# Reading a minibinder's interface with a DUF4276 protein

Our target is a DUF4276 family protein from Streptomyces, or possibly one domain of it.

Target sequence: MSPAPRRRRSVIVVAGESSNDREVLQHLIPALYPRCPKVVTINDKIKLAPALLQLSPRVETLRDSALRMAEGCNAELVGFVVHADLDEVSDQRYDQVRERITTQLRKTLPCHSALALSAVEMESWLMLFPDAFPKVRRGWTMRPEDRRKDFTKLANPKEHLQRHLGKPPYRESDSPKIMAAAVALGQISARPPGNNRSFRDFADQLAAWKKK

The site combines a loop and nearby helices, with exposed leucines flanked by arginines. We approach it with a 93-residue minibinder.

Starting design: HLSDEEWDDYLDRIGEAAWRAGLSSPESLRRAEELGALLNAIRNGRARPSDLADFLRRNPDFNPLAPQILELLRAAGASQRDLDRIRAAARSQ

A model of the two together, with the target as the first chain:
């Protein structure tokens, strides 16, 4: 009688329109998710936040790409994470987009899924970790008045960092370095100091993967 | 004559109009997906603009989407007769 095959490795697949956002999540997910499987990315540039009329086929395309990536890694797809930016300040639109996309992910993916819906952009999440900024650039510091702000209420968090963080000016390609620095400082938790509901919602979705 | 990317961009603009019109309930989302499937069927010759007019008559809360739907159909080369039919089905206050 032949021995049973060994269990295959597990992977989490990350999608999003921007490579910078996918790389941010590659740092963030292992810091939020203990004993995290390997995290890999797919390059599909598929918009989900504006997708109302075509959400189902777009999520199906992402599912198929994620399955192909897991197969290429000789691994089981155990989790799927997708990033989307919310394009405006609106709690109502945030709730609507989050519910619609997470519902479609649950219907379509054969694994755990989570939506990283940044309100308004990923940069609002970076502002939760102000001690990381000077670790990336010595001249960077968050203004004292900014440390208590809810940046989900700011229409242009990227431009805010560009104007106020210091020299050299922030660029989008700095975002993975900032997240990596926050991880290295040990500052990643499900409830960091500060206020950002979109970050907490993402952390809660990941925590639910290990429920009971 | 529209590329796949141009067609998709128009569909996202229609979706944006739907969100601004408050079409966010589970029932409205199902009807929005039906609209998307219908527009794709019209593009592929599997449905006619009259089927879209019927959809709009059945779903008057989608009437605020008519300007964006007409913009797509015009860009895709729809006849003036078909555009007029859609406009009439999507009556405004």
């Amino acid at each position: 009688m032949s021995p049973a095959p060994r269990r295959r490795r597990s992977v989490i697949v990350v999608a999003g329109e921007s490579s910078n956002d996918r790389e941010v999540l590659q740092h963030l997910i292992p810091a939020l998710y203990p004993r995290c499987p390997k995290v890999v990315t797919i390059n599909d540039k598929i918009k989900l936040a504006p997708a109302l009329l075509q959400l189902s086929p777009r999520v199906e395309t992402l599912r198929d790409s994620a399955l192909r990536m897991a197969e290429g890694c000789n691994a089981e797809l155990v989790g799927f994470v997708v990033h989307a930016d919310l394009d405006e300040v609106s709690d109502q639109r945030y709730d609507q987009v989050r519910e619609r996309i997470t519902t479609q992910l649950r219907k379509t993916l054969p694994c755990h899924s989570a939506l990283a819906l940044s309100a308004v952009e990923m940069e609002s999440w970076l502002m939760l970790f102000p001690d990381a900024f000077p670790k990336v650039r010595r001249g960077w510091t968050m203004r004292p008045e900014d440390r208590r702000k809810d940046f989900t209420k700011l229409a242009n968090p990227k431009e805010h960092l560009q104007r106020h963080l210091g020299k050299p000016p922030y660029r989008e390609s700095d975002s993975p370095k900032i997240m990596a620095a926050a991880v290295a400082l040990g500052q990643i938790s499900a409830r960091p100091p500060g206020n950002n509901r979109s970050f907490r919602d993402f952390a809660d979705q990941l925590a639910a993967w290990k429920k009971k | 004559h529209l590329s796949d990317e141009e067609w998709d961009d128009y569909l996202d603009r229609i979706g944006e109009a739907a969100w601004r019109a408050g079409l966010s309930s589970p029932e409205s989302l199902r009807r929005a997906e039906e609209l998307g499937a219908l527009l794709n069927a019209i593009r592929n010759g599997r449905a006619r603009p009259s089927d879209l007019a019927d959809f709009l008559r059945r779903n008057p809360d989608f009437n605020p989407l008519a300007p964006q739907i007409l913009e797509l159909l015009r860009a895709a080369g729809a006849s003036q007769r078909d555009l007029d039919r859609i406009r009439a089905a999507a009556r405004s206050q």

Every structure and binding effect here is a computed estimate, and none has been measured.

The binder's first helix runs past the target's P50, L52, L53 and Q54, pointing acidic side chains at the target's R58 and R93. Its second helix also meets the two leucines. At each step we make swaps in the binder and compare the result with the parent, the best design so far.

## Around the target's leucines

We begin with L23F and E33R. Binder L23, in a loop, has no stable contact, while E33, in helix 2, grazes the target's L52, L53, L55, S56 and Q104. According to the structural model, the pair decreases binding. F23 finds no partner, R33 brushes only the leucines L52 and L53, and binder W19 and S24 lose contacts. An added positive charge may sit poorly near this arginine-rich site, though either swap could be responsible.

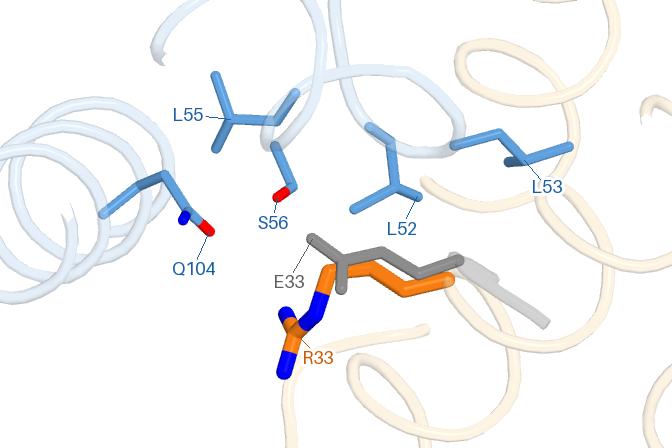
E33R beside the target's L52, L53, L55, S56 and Q104, with the old side chain gray, the new one orange and target residues blue. The close-ups each come from a single predicted structure, whose polar contacts are dashed; a bond that most other predictions lack is treated as absent in the text.

Next come D8I and A32Y. Binder D8, in helix 1, hydrogen-bonds to the target's Q54 and forms a salt bridge with its R58; A32, in helix 2, rests against the target's L52. This variant is predicted to bind less avidly than the parent. Isoleucine can make neither polar bond. Y32 still meets the target's L52, but binder L29 no longer does, perhaps because the ring crowds it.

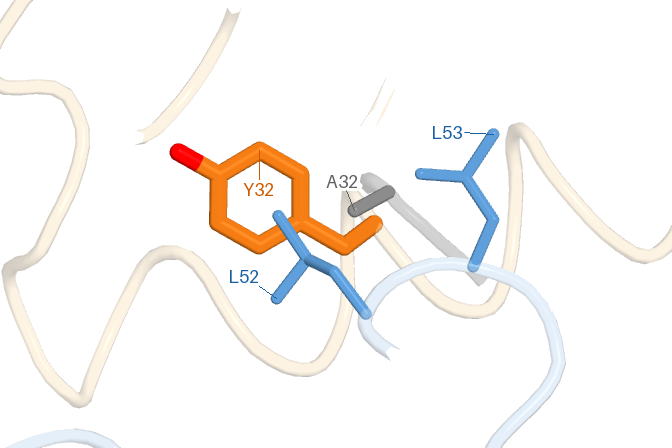
A32Y with the target's L52 and L53.

Now take L11M alone. This helix 1 leucine lies against the target's Q54. Here's the prediction: the variant binds better. M11 reaches the target's L53 as well as Q54, and binder D8 settles against the target's R58, although W19 loses touch with the target's L52 and R100. A flexible, unbranched side chain probably follows this surface more closely. L11M goes into the parent.

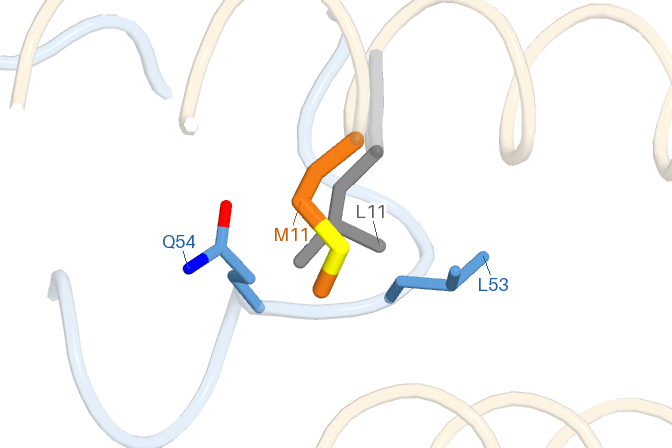
L11M with the target's L53 and Q54.

## Helix 1 facing the target's Q54 and R58

We try D12L with N40D. Binder D12 sits against the target's P50 and salt-bridges to its R58, while N40, in helix 2, just skims the target's Q54. Against the parent, the variant loses on predicted affinity. L12 touches the target's P50, A51 and R58, and D40 stays peripheral. The extra nonpolar contact may be poor compensation for a lost charge pair.

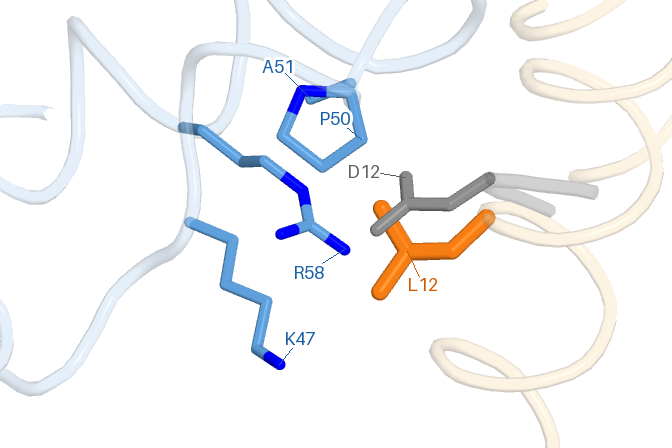
D12L among the target's K47, P50, A51 and R58.

What about D8E with D12E? Both aspartates pair with the target's R58, and each swap adds one carbon while keeping the charge. The variant's modelled binding underperforms the parent by a wide margin. E8 still bonds to the target's Q54 and R58, but E12 loses its salt bridge, and binder E16 loses its bridge to the target's R93. Reach seems to matter here as well as charge.

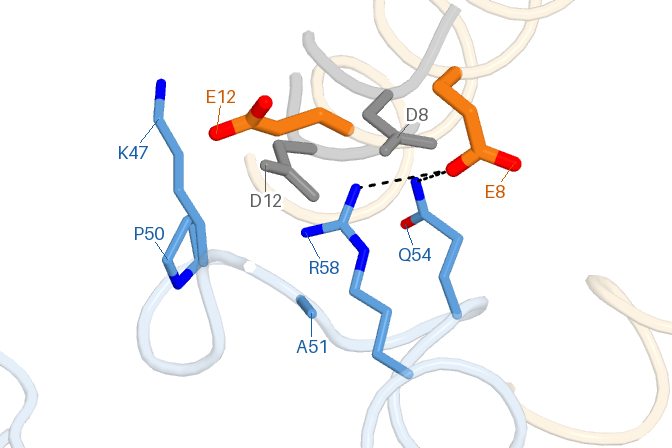
D8E and D12E with the target's K47, P50, A51, Q54 and R58.

The next step is M11Q with D12S. M11 covers the target's L53 and Q54, and D12 meets its P50 and R58. Computed affinity turns out much lower. Q11 makes only glancing contact. S12 hydrogen-bonds to the target's Q54 and R58, while binder D8 loses its own bond to that glutamine. Giving up nonpolar packing and a salt bridge together probably costs more than the new hydrogen bonds return.

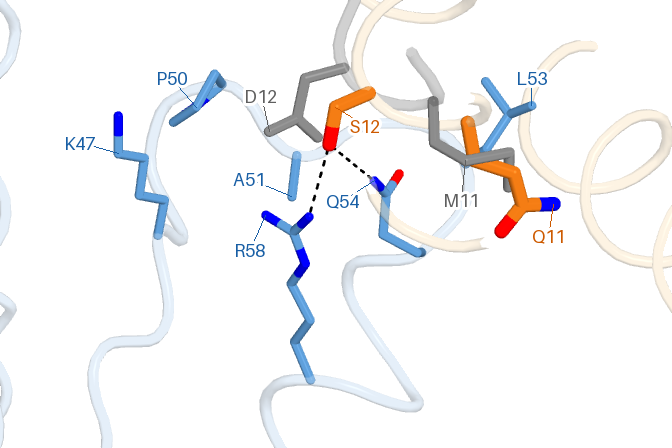
D12S and M11Q near the target's P50, L53, Q54 and R58.

Now consider D12K with A18G. D12 is again the partner of the target's R58, and A18, further along helix 1, lightly touches the target's L52. According to the model, binding drops sharply. The binder cannot be placed reliably, so we have no new contacts to read. Lysine could repel the arginine, and glycine could loosen the helix.

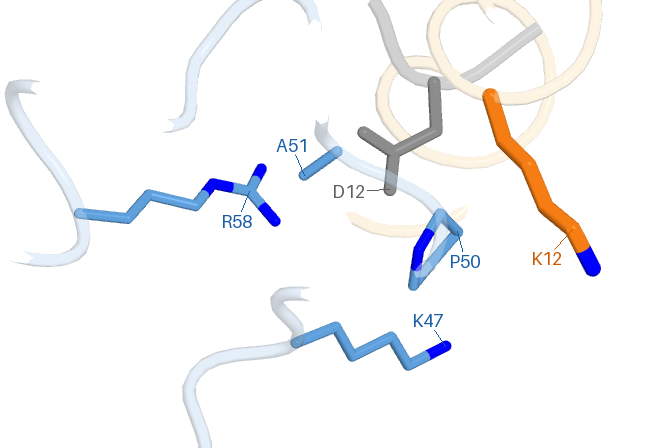
D12K with the target's K47, P50, A51 and R58.

## Along helix 1 toward the target's R93

Here we combine M11F and E16D. M11 spans the target's L53 and Q54, and E16 salt-bridges to its R93. The variant is expected to bind less avidly than the parent. F11 keeps only the contact with the target's Q54, binder D8 loses its hydrogen bond there, and D16 falls short of the arginine. The rigid ring may fit less well than methionine.

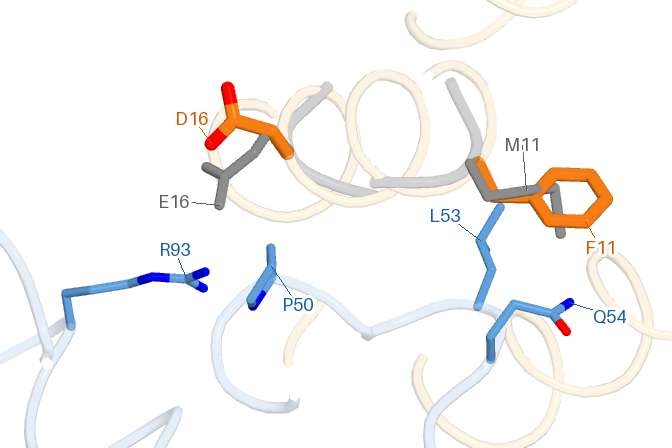
M11F and E16D with the target's P50, L53, Q54 and R93.

Next are D8F and E16S. D8 engages the target's Q54 and R58, and E16 its R93. The prediction for this one is far weaker binding. F8 leans on the target's Q54 without pairing with R58, and S16 has no lasting contact. Losing two salt bridges is a plausible cause, though we can't apportion the loss.

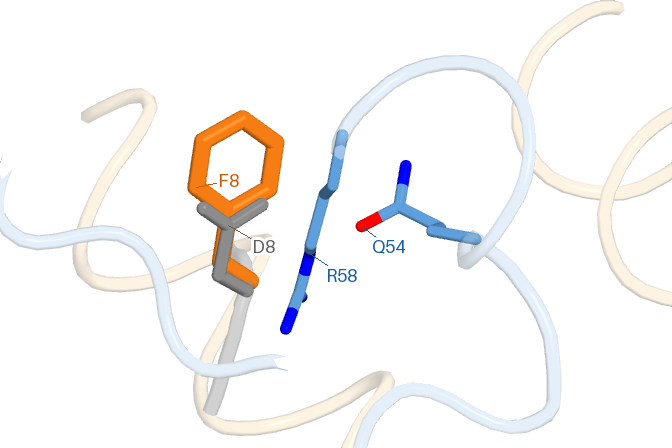
D8F beside the target's Q54 and R58.

We turn to G15T and A18I, both in helix 1. G15 grazes the target's L52 and L53, and A18 grazes that same L52. Against the parent, the pair loses on computed affinity. T15 hydrogen-bonds to the target's Q54 and I18 lies against both leucines, but the binder shifts, and its D8 and M11 lose contacts with that glutamine. Added bulk may push the helix out of its earlier seat.

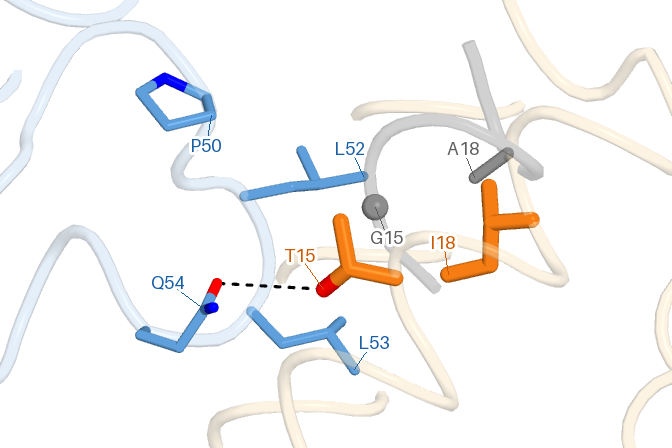
G15T and A18I with the target's P50, L52, L53 and Q54.

## The connecting loop and its flanking helices

Now for S24F with L35K. In the parent, loop residue S24 only brushes the target's Q96, while L35, in helix 2, nestles against the target's L53. Predicted binding falls far short of the parent's. F24 gains packing against the glutamine, but K35 makes no stable contact. Replacing a leucine–leucine contact with a charged side chain is the likelier culprit, although the step doesn't isolate it.

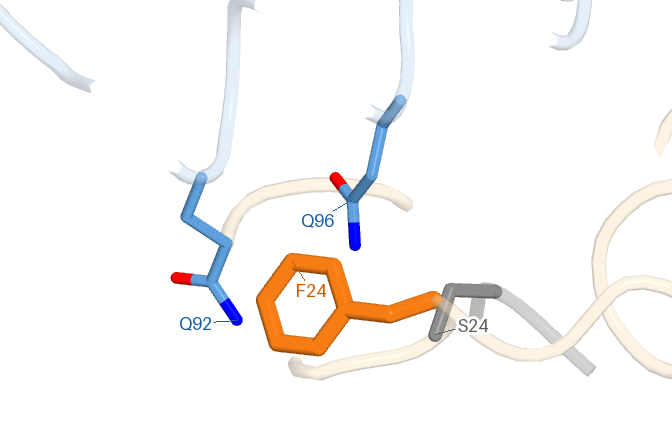
S24F with the target's Q92 and Q96.

Then come E16L and N40L. E16 pairs with the target's R93, and N40 skims its Q54. Modelled affinity turns out lower. Neither leucine holds a contact with the target, so the swaps may simply leave greasy surface exposed.

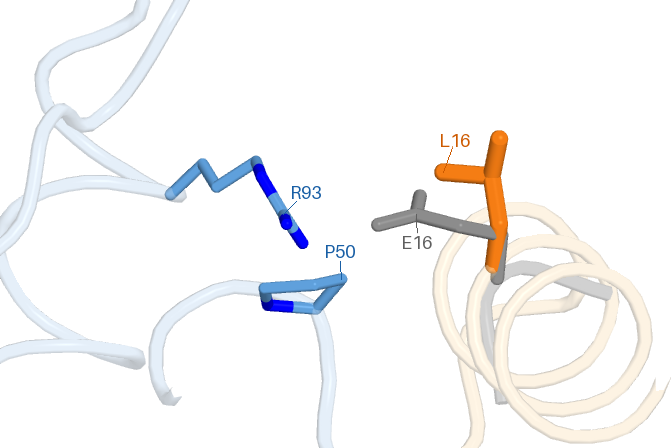
E16L near the target's P50 and R93.

Let's look at E16A by itself, again replacing the partner of the target's R93. According to the model, binding is essentially unaffected, and we keep the parent. A16 has no stable contact, so this salt bridge looks dispensable, or alanine's liking for helices offsets its loss. That bridge alone is therefore unlikely to explain the drops with E16D, E16S and E16L, each of which came with a second swap.

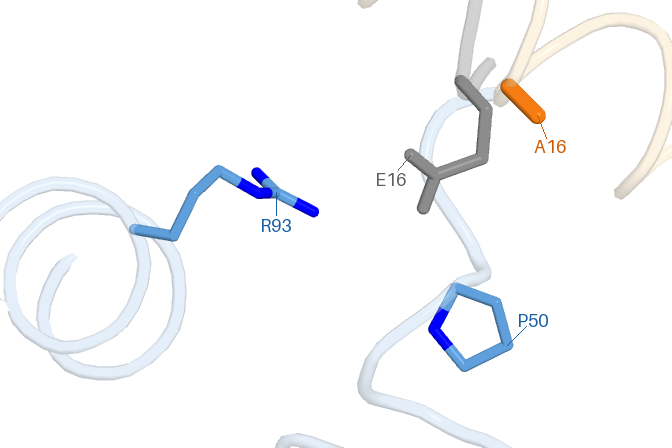
E16A near the target's P50 and R93.

The next pair is A18L and S24T. A18 lightly touches the target's L52, and S24 its Q96. This variant is predicted to bind more avidly than the parent. Both contacts stay light. Elsewhere, binder D9 gains a salt bridge to the target's K47, and A32 leaves the target's L52. These contacts don't clearly explain the gain, and we carry both swaps forward.

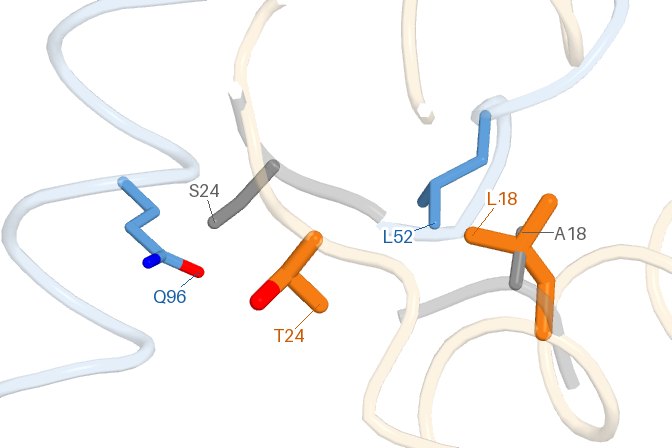
S24T and A18L with the target's L52 and Q96.

Now we make L29F and R85E. Binder L29, in helix 2, lies against the target's R100, while R85, in helix 5, has no regular contact. The prediction is better binding. F29 spans the target's L52 and R100, binder W19 regains that leucine, and T24 forms a backbone hydrogen bond with the target's Q96. Binder D8 loses its hydrogen bonds and D9 its salt bridge. The ring probably fills the space between leucine and arginine, though E85, still out of contact, could help through overall charge. Both swaps stay.

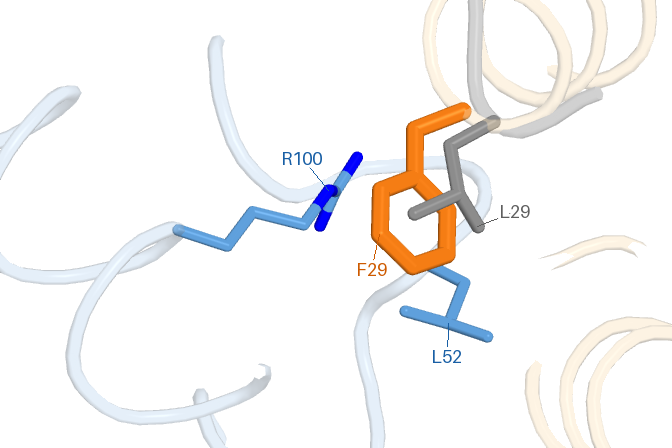
L29F with the target's L52 and R100.

## The whole interface

The best design carries L11M, A18L, S24T, L29F and R85E. It is predicted to bind far better than the start, with a confidently modelled interface.

Final design: HLSDEEWDDYMDRIGEALWRAGLTSPESFRRAEELGALLNAIRNGRARPSDLADFLRRNPDFNPLAPQILELLRAAGASQRDLDEIRAAARSQ

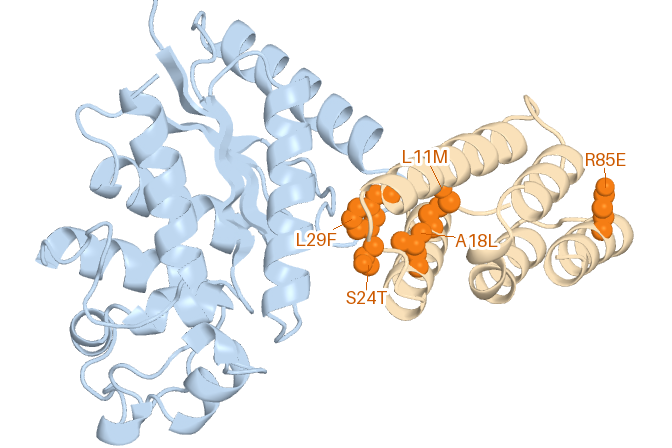
The final complex, with the target pale blue, the binder pale orange and the side chains that differ from the start as orange spheres.

So what does this target want? The predictions favor nonpolar cover for its L52 and L53. Binder M11, I14 and L35 meet the target's L53, while the aromatic W19 and F29 meet its L52 and extend to its R93, V97 and R100. Of the gains, only methionine at binder position 11 is established by a lone swap.

Around that patch, the predictions favor acids: a short aspartate at binder position 12 for the target's R58, and glutamate at 33, which in the final model pairs with the target's R100 and bonds to the backbone of its L55 and S56. Binder T24 adds a backbone bond to the target's Q96, and position 16 tolerates alanine.

The cautions all come from paired swaps. The predictions lean against positive charge at binder positions 12, 33 and 35, nonpolar replacements for D8 or D12, glutamine or phenylalanine at 11, and added bulk at 15 and 32.